# Shaping a minibinder against cyclic pyranopterin monophosphate synthase

A methionine wedged in sequence between an aspartate and a cysteine marks this site on cyclic pyranopterin monophosphate synthase from Heliobacterium modesticaldum. The surface around it is mostly helical, with nonpolar side chains among charged ones. All structures and outcomes here are computed, and none has been tested at the bench.

Target sequence: MDPLTHFDEKGGARMVDVSLKGDTRREAVARGRVLMHRDTFRRVRDGQIAKGDVLAVARLAGIMAAKRTSDLIPLCHPLSLTGVDLHFTLDELHSTVEIESRVKTTGKTGVEMEALTAVSVAALTIYDMCKAMDKNMVVSDIRLVEKTGGKSGHYIREE

Starting binder, 76 residues: SLIEEARRIAETMDDDTFALRLIKTFAQLAVDAAQWGAEEQLREALGLLERFAANPEVPEDVREKLREIIALLRAR

Here is the predicted structure of the unmutated complex.
């Protein structure tokens, strides 16, 4: 059995490092919103073919984007996500679609970028669906709301 | 490949109306889910495509393309 020493990135091979940090459960919640004209909001609320169909396409797009985050954000590494979900809340008073993502993994890195990416792409998908009727929509307030796991502890946004 | 053929069909779909853009977007998401091995998302997308293909309010030429995409993605 040959005792190999550690290699750095310049030298290649590395001795087995048995000083492992255990994987932890990690979760992140992000939010954002799409502000729109009342007529556009009604189209999103009521759907085009069936109620909720615009939001269903946005949800699926957001879930796929969370999985693709490492393809989009240069410093993000591929992660095996154990859960991705998006929820929408319709604010009738302000003609606003509120978007919330929750992303989960077990591993050594957090999933806040995956949660943010999911919200961002869901919002842009709503924009793309509706842009012919409303070019004045605003995607806004994309933000991390909560994260758990890892050494930095529990983060909760105070809004 | 069957996934690439499904993508080609999805890319030919008309998107001139809101309804057509919606349907085309679901079709493209199904192809992407198949490409990436995202089986749960593929099942969800295929279920929606099947409902559109069965809906007589969706134009027949669109429903025909959806049936082709569904068949190709299921055969992969």
């Amino acid at each position: 059995m040959d005792p190999l020493t550690h290699f750095d990135e310049k030298g290649g091979a590395r001795m087995v490092d048995v000083s492992l940090k255990g994987d932890t459960r990690r979760e992140a919640v992000a939010r954002g919103r799409v502000l729109m004209h009342r007529d556009t909001f009604r189209r999103v609320r009521d759907g085009q073919i069936a109620k909720g169909d615009v939001l269903a396409v946005a949800r699926l797009a957001g879930i796929m984007a969370a999985k693709r985050t490492s393809d989009l954000i240069p410093l993000c590494h591929p992660l095996s996500l154990t859960g991705v979900d998006l929820h929408f809340t319709l604010d009738e008073l302000h003609s606003t679609v509120e978007i919330e993502s929750r992303v989960k993994t077990t591993g050594k890195t957090g999933v806040e970028m995956e949660a943010l990416t999911a919200v961002s792409v869901a919002a842009l998908t709503i924009y793309d669906m509706c842009k012919a009727m409303d070019k004045n929509m605003v995607v806004s307030d994309i933000r991390l709301v909560e994260k758990t796991g890892g050494k930095s502890g529990h983060y909760i946004r105070e809004e | 490949s069957l996934i690439e053929e499904a993508r080609r069909i999805a890319e030919t779909m008309d998107d001139d109306t809101f309804a057509l853009r919606l349907i085309k977007t679901f079709a493209q998401l199904a192809v992407d889910a198949a490409q990436w091995g995202a089986e749960e998302q593929l099942r969800e997308a295929l279920g929606l495509l099947e409902r559109f293909a069965a809906n007589p309010e969706v134009p027949e030429d669109v429903r025909e393309k959806l049936r082709e995409i569904i068949a190709l993605l299921r055969a992969r």

The binder meets the target mainly through its helices 2 and 3. Each mutant is compared with the template, meaning the best design so far.

## The middle of the site

Q: What does A45L, a larger side chain on binder helix 3, do?

A: Predicted binding is about the same, so the template stays. Alanine only grazes target Leu60, whereas leucine rests against it, but the added contact brings no clear benefit.

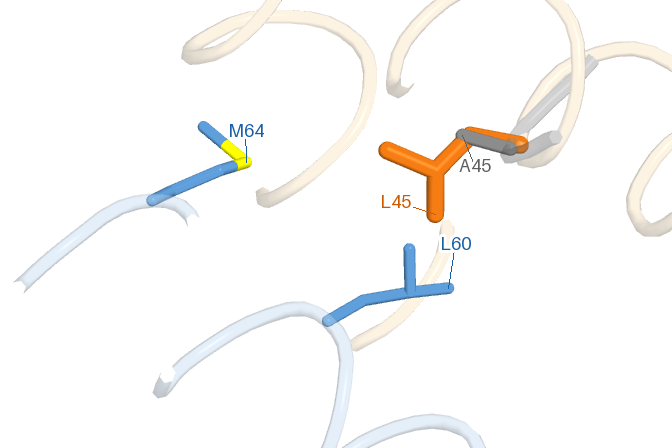
A45L beside target Leu60 and Met64, with the old side chain gray, the new one orange and target residues blue. In every panel, a dashed line is a polar contact in that particular model; some don't hold up in repeat predictions, and the text doesn't count them.

Q: And a smaller side chain on helix 2, L22V?

A: Again predicted binding hardly moves, and the template stands. Valine keeps leucine's contacts with target Asp53 and Met129, while trading Ile49 and Val57 for Gln48. The longer side chain seems dispensable.

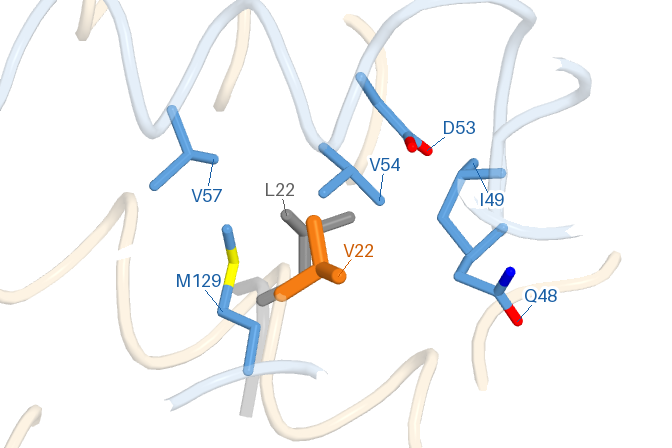
L22V among target Gln48, Ile49, Asp53, Val57 and Met129.

Q: What happens with L22V+D32M+F52W?

A: Predicted binding is stronger, and this mutant becomes the template. Binder Val22 touches target Asp53 and Met129, and Trp52 on helix 3 lies against target Ile49, as phenylalanine does. Binder Met32 only brushes target Met64, though it may suit that nonpolar neighbour better than aspartate. No single substitution can take the credit.

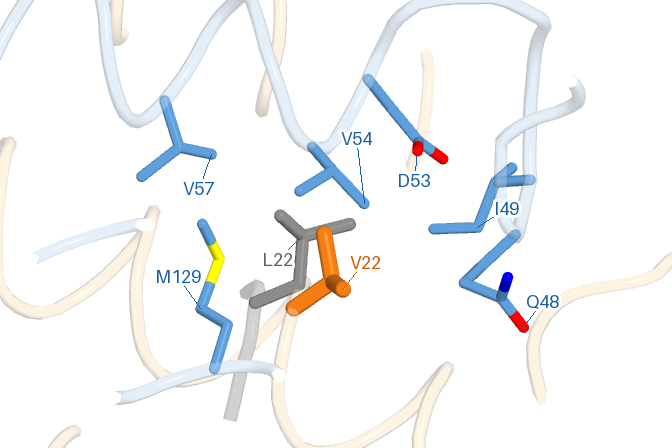
L22V near target Gln48, Ile49, Asp53, Val57 and Met129.

## The patch by target Met133 and the edge at Arg59

Q: How does F18E+L29I+A45M fare?

A: Predicted binding is much weaker, and the mutant cannot be placed reliably on the target. In the template's helix 2, Phe18 nestles among target Arg43, Gln48, Met129, Cys130 and Met133, while Leu29 meets target Val57, Leu60, Ala61 and Met64. Disturbing either could be costly, but the three substitutions cannot be separated here.

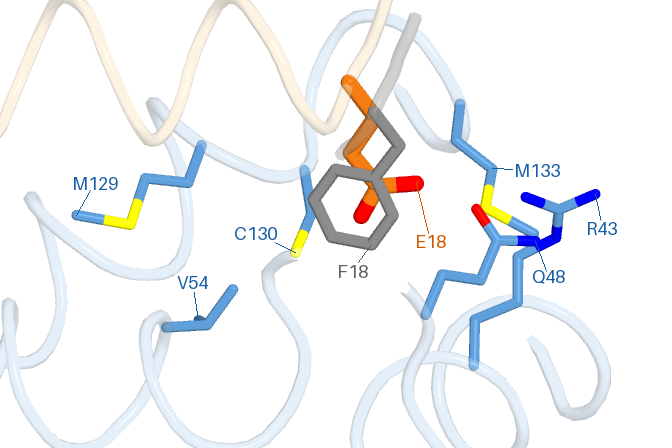
F18E with target Arg43, Gln48, Met129, Cys130 and Met133.

Q: What if E44W puts an aromatic ring on helix 3?

A: There is little change in predicted binding, and glutamate stays. Tryptophan gives up a salt bridge to target Arg59 and contact with Leu60, leaning instead on Ala56 and Arg59. The new packing may roughly repay the lost charge pair.

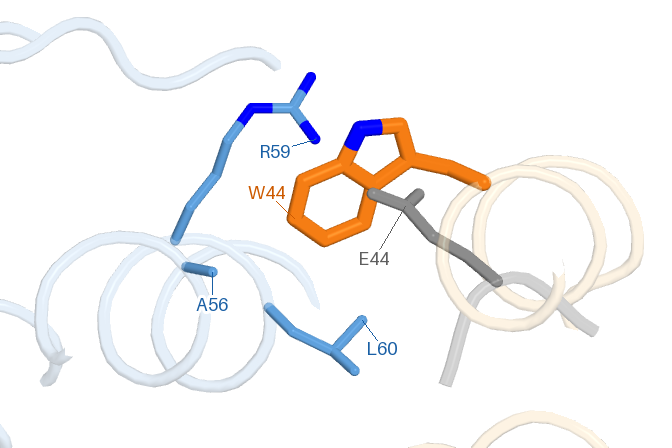
E44W beside target Ala56, Arg59 and Leu60.

Q: What follows from F18K+V22G+F26V, all on helix 2?

A: Much weaker predicted binding, with no dependable arrangement of the complex. A charge replaces the ring facing target Met133, and side chains facing target Met129, Val57 and Leu60 shrink or vanish. Glycine may also loosen the helix.

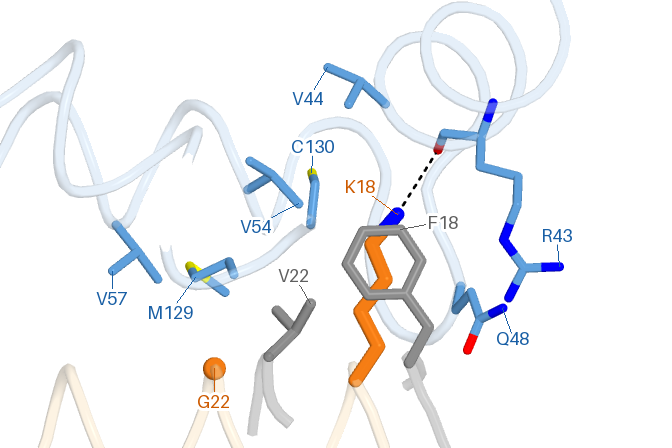
F18K and V22G near target Arg43, Gln48, Val54, Val57 and Met129.

Q: What does F18E do alone?

A: It makes predicted binding much weaker. Glutamate forms a salt bridge with target Arg43 but loses the ring's packing against Met129, Cys130 and Met133. A charge pair appears to be poor compensation for uncovering this nonpolar patch.

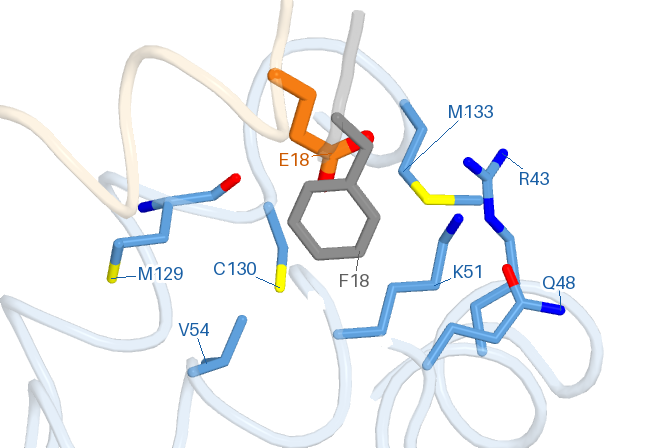
F18E among target Arg43, Lys51, Met129, Cys130 and Met133.

## Around target Val57

Q: Where does T25F+M32Y+Q41M lead?

A: To much weaker predicted binding and an uncertain placement. In the template, Thr25 on helix 2 sits against target Val57 and Met129, and Gln41 on helix 3 hydrogen-bonds to target Lys67. Crowding by the new rings or loss of that bond could each contribute.

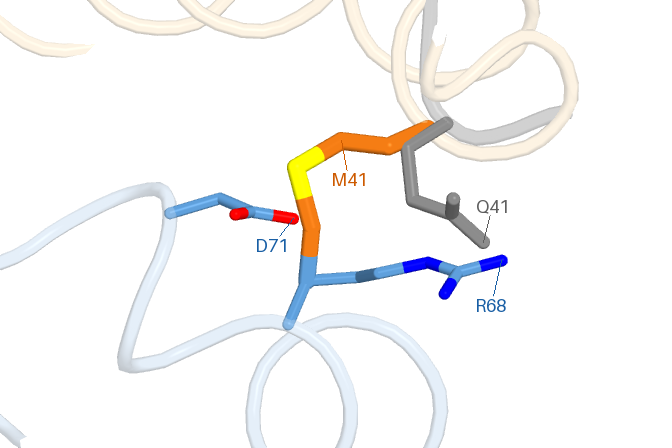
Q41M with target Arg68 and Asp71, the old binder overlaid on the new pose.

Q: What about the single substitution T25W?

A: Predicted binding is much weaker. Tryptophan keeps target Val57 and Met129, reaches Thr125 and hydrogen-bonds to Asp128. Elsewhere, however, binder Phe26, Leu29 and Gln41 lose contacts with target Leu60, Ala61 and Lys67, respectively. The bulky ring may shift how the binder sits.

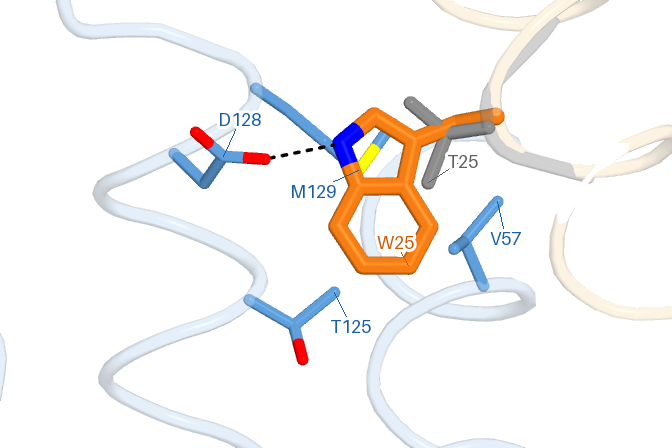
T25W beside target Val57, Thr125, Asp128 and Met129.

Q: And T25V, which swaps a hydroxyl for a methyl?

A: Here predicted binding is weaker. Valine retains target Met129 but loses Val57. Since the two side chains are similar in size, threonine's hydroxyl may matter, although it shows no hydrogen bond to the target.

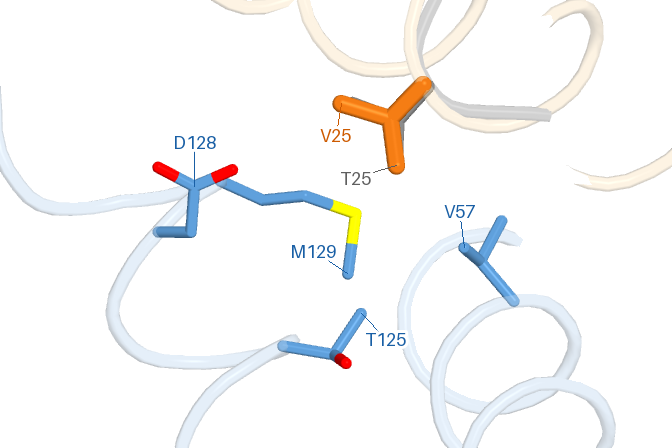
T25V beside target Val57, Thr125, Asp128 and Met129.

Q: How does F18A+L29I+E44L compare with the template?

A: Its predicted binding is much weaker, and its position on the target is unreliable. Alanine removes the ring facing target Met133, isoleucine changes the branching near Ala61, and leucine cannot form a salt bridge with Arg59. The share of each is unknown.

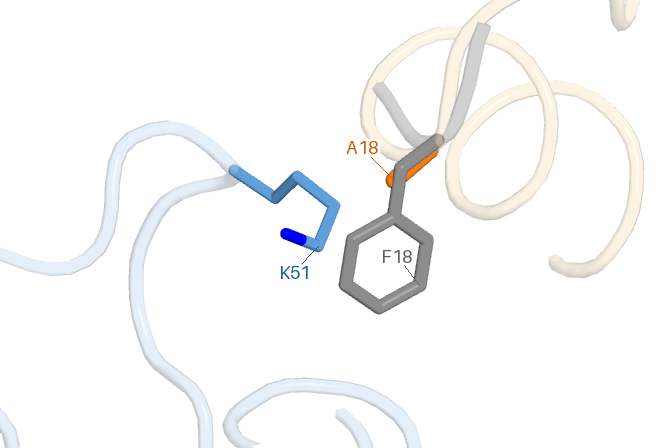
F18A with target Lys51, the old binder overlaid on the new pose.

Q: What comes of F26A, on helix 2?

A: Stronger predicted binding, and a new template. Phenylalanine presses on target Val57 and Leu60, while alanine scarcely reaches Val57. Binder Leu48 now meets target Ala56, so removing the ring may let helix 3 settle closer. Other contacts are lost, however, leaving this a partial explanation.

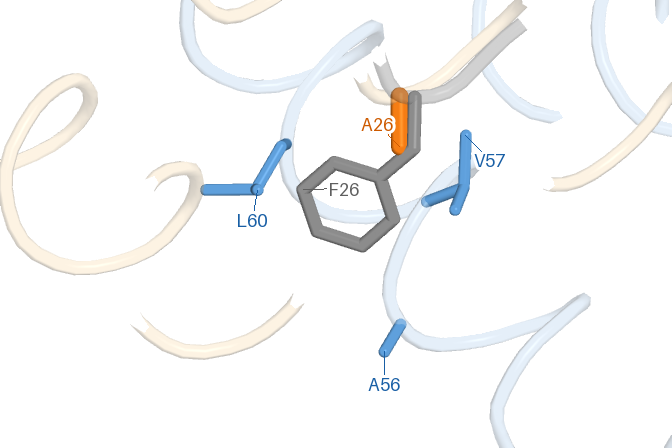
F26A near target Ala56, Val57 and Leu60.

Q: What does A19H+T25G+E44W do to this template?

A: Predicted binding becomes much weaker. Binder His19 loses alanine's contact with target Gln48, Gly25 only skims target Val57 and Met129, and Trp44 lacks the salt bridge to target Arg59. Binder Phe18 also slips off target Met129 and Met133, suggesting that the disturbance spreads beyond the substituted positions.

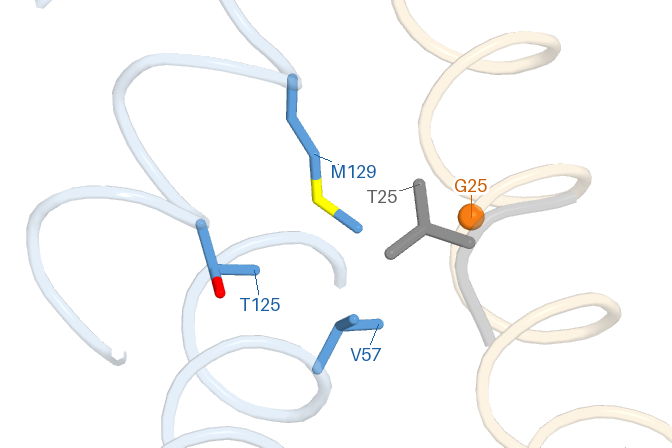
T25G with target Val57, Thr125 and Met129.

## The charged rim

Q: What is the effect of W36Y, at the end of helix 2?

A: Predicted binding is slightly stronger, and tyrosine is carried forward. Like tryptophan, it lies against target Met64 and Arg68, but it adds hydrogen bonds to Arg68 and Asp71. A ring tipped with a hydroxyl seems suited to this boundary between nonpolar and charged surface.

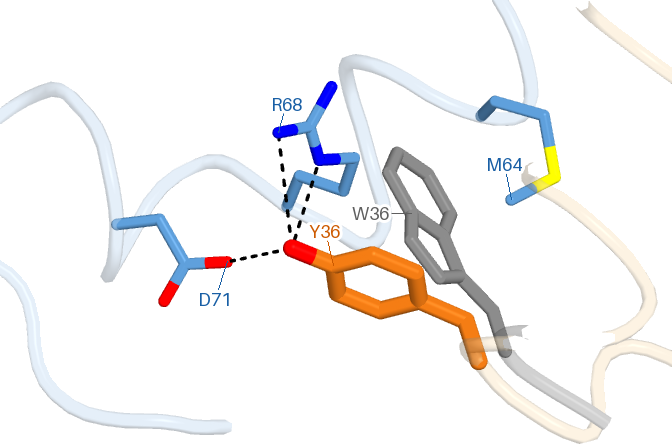
W36Y beside target Met64, Arg68 and Asp71.

Q: How does A19V+R21Q+Q41E turn out?

A: This mutant has weaker predicted binding. Binder Val19 adds contact with target Gln48, and Glu41 gains a salt bridge to target Lys67 while leaving Leu60. Binder Gln21 keeps arginine's hydrogen bond to the backbone of target Asp128 but loses the salt bridge. That loss may outweigh the gains, though it is not tested alone.

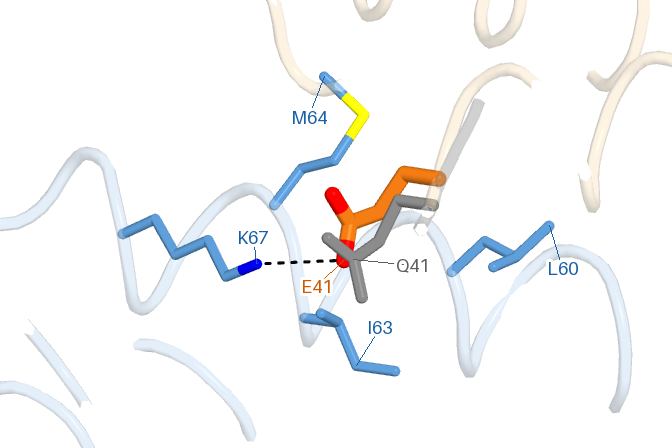
Q41E among target Leu60, Ile63, Met64 and Lys67.

Q: What happens when W52K places a positive charge on helix 3?

A: Predicted binding is weaker, so tryptophan stays. Lysine pairs with target Asp53 but abandons Ile49, which binder Ile23 also stops touching. Covering that nonpolar loop residue appears to be worth more than the salt bridge.

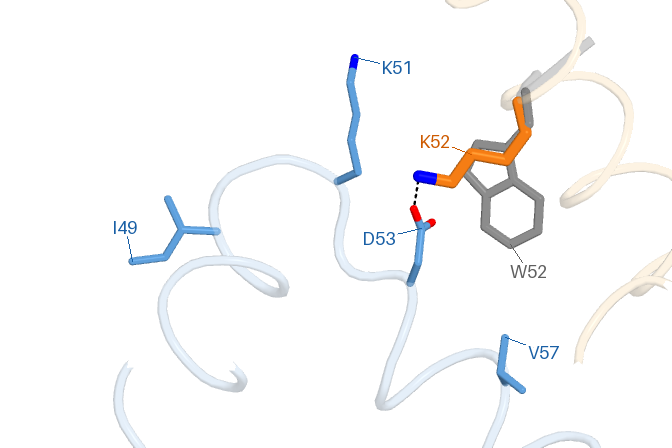
W52K near target Ile49, Lys51, Asp53 and Val57.

## The whole interface

The best design carries L22V+F26A+D32M+W36Y+F52W. Its predicted binding is much stronger than that of the starting binder, and its interface is modelled with confidence.

Final sequence: SLIEEARRIAETMDDDTFALRVIKTAAQLAVMAAQYGAEEQLREALGLLERWAANPEVPEDVREKLREIIALLRAR

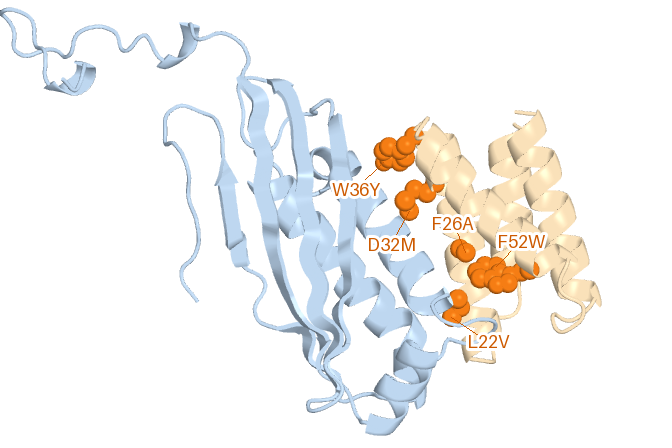
The final complex, with the target pale blue, the binder pale orange and side chains that differ from the start as orange spheres.

The predictions favor a binder whose helix 2 sets phenylalanine at position 18 against target Met129, Cys130 and Met133. Beside target Val57, they favor threonine at binder position 25 and alanine over phenylalanine at 26. Tyrosine has a slight edge at binder position 36, facing target Arg68 and Asp71, and an aromatic ring at 52 suits target Ile49.

Binder Arg21, Leu29 and Gln41 supply a salt bridge and central packing, though they are varied only in combination. Binder positions 22, 44 and 45 tolerate the single substitutions tried. The predictions disfavor tryptophan or valine at position 25, and trading the rings at 18 or 52 for charged side chains, even when a salt bridge forms in return.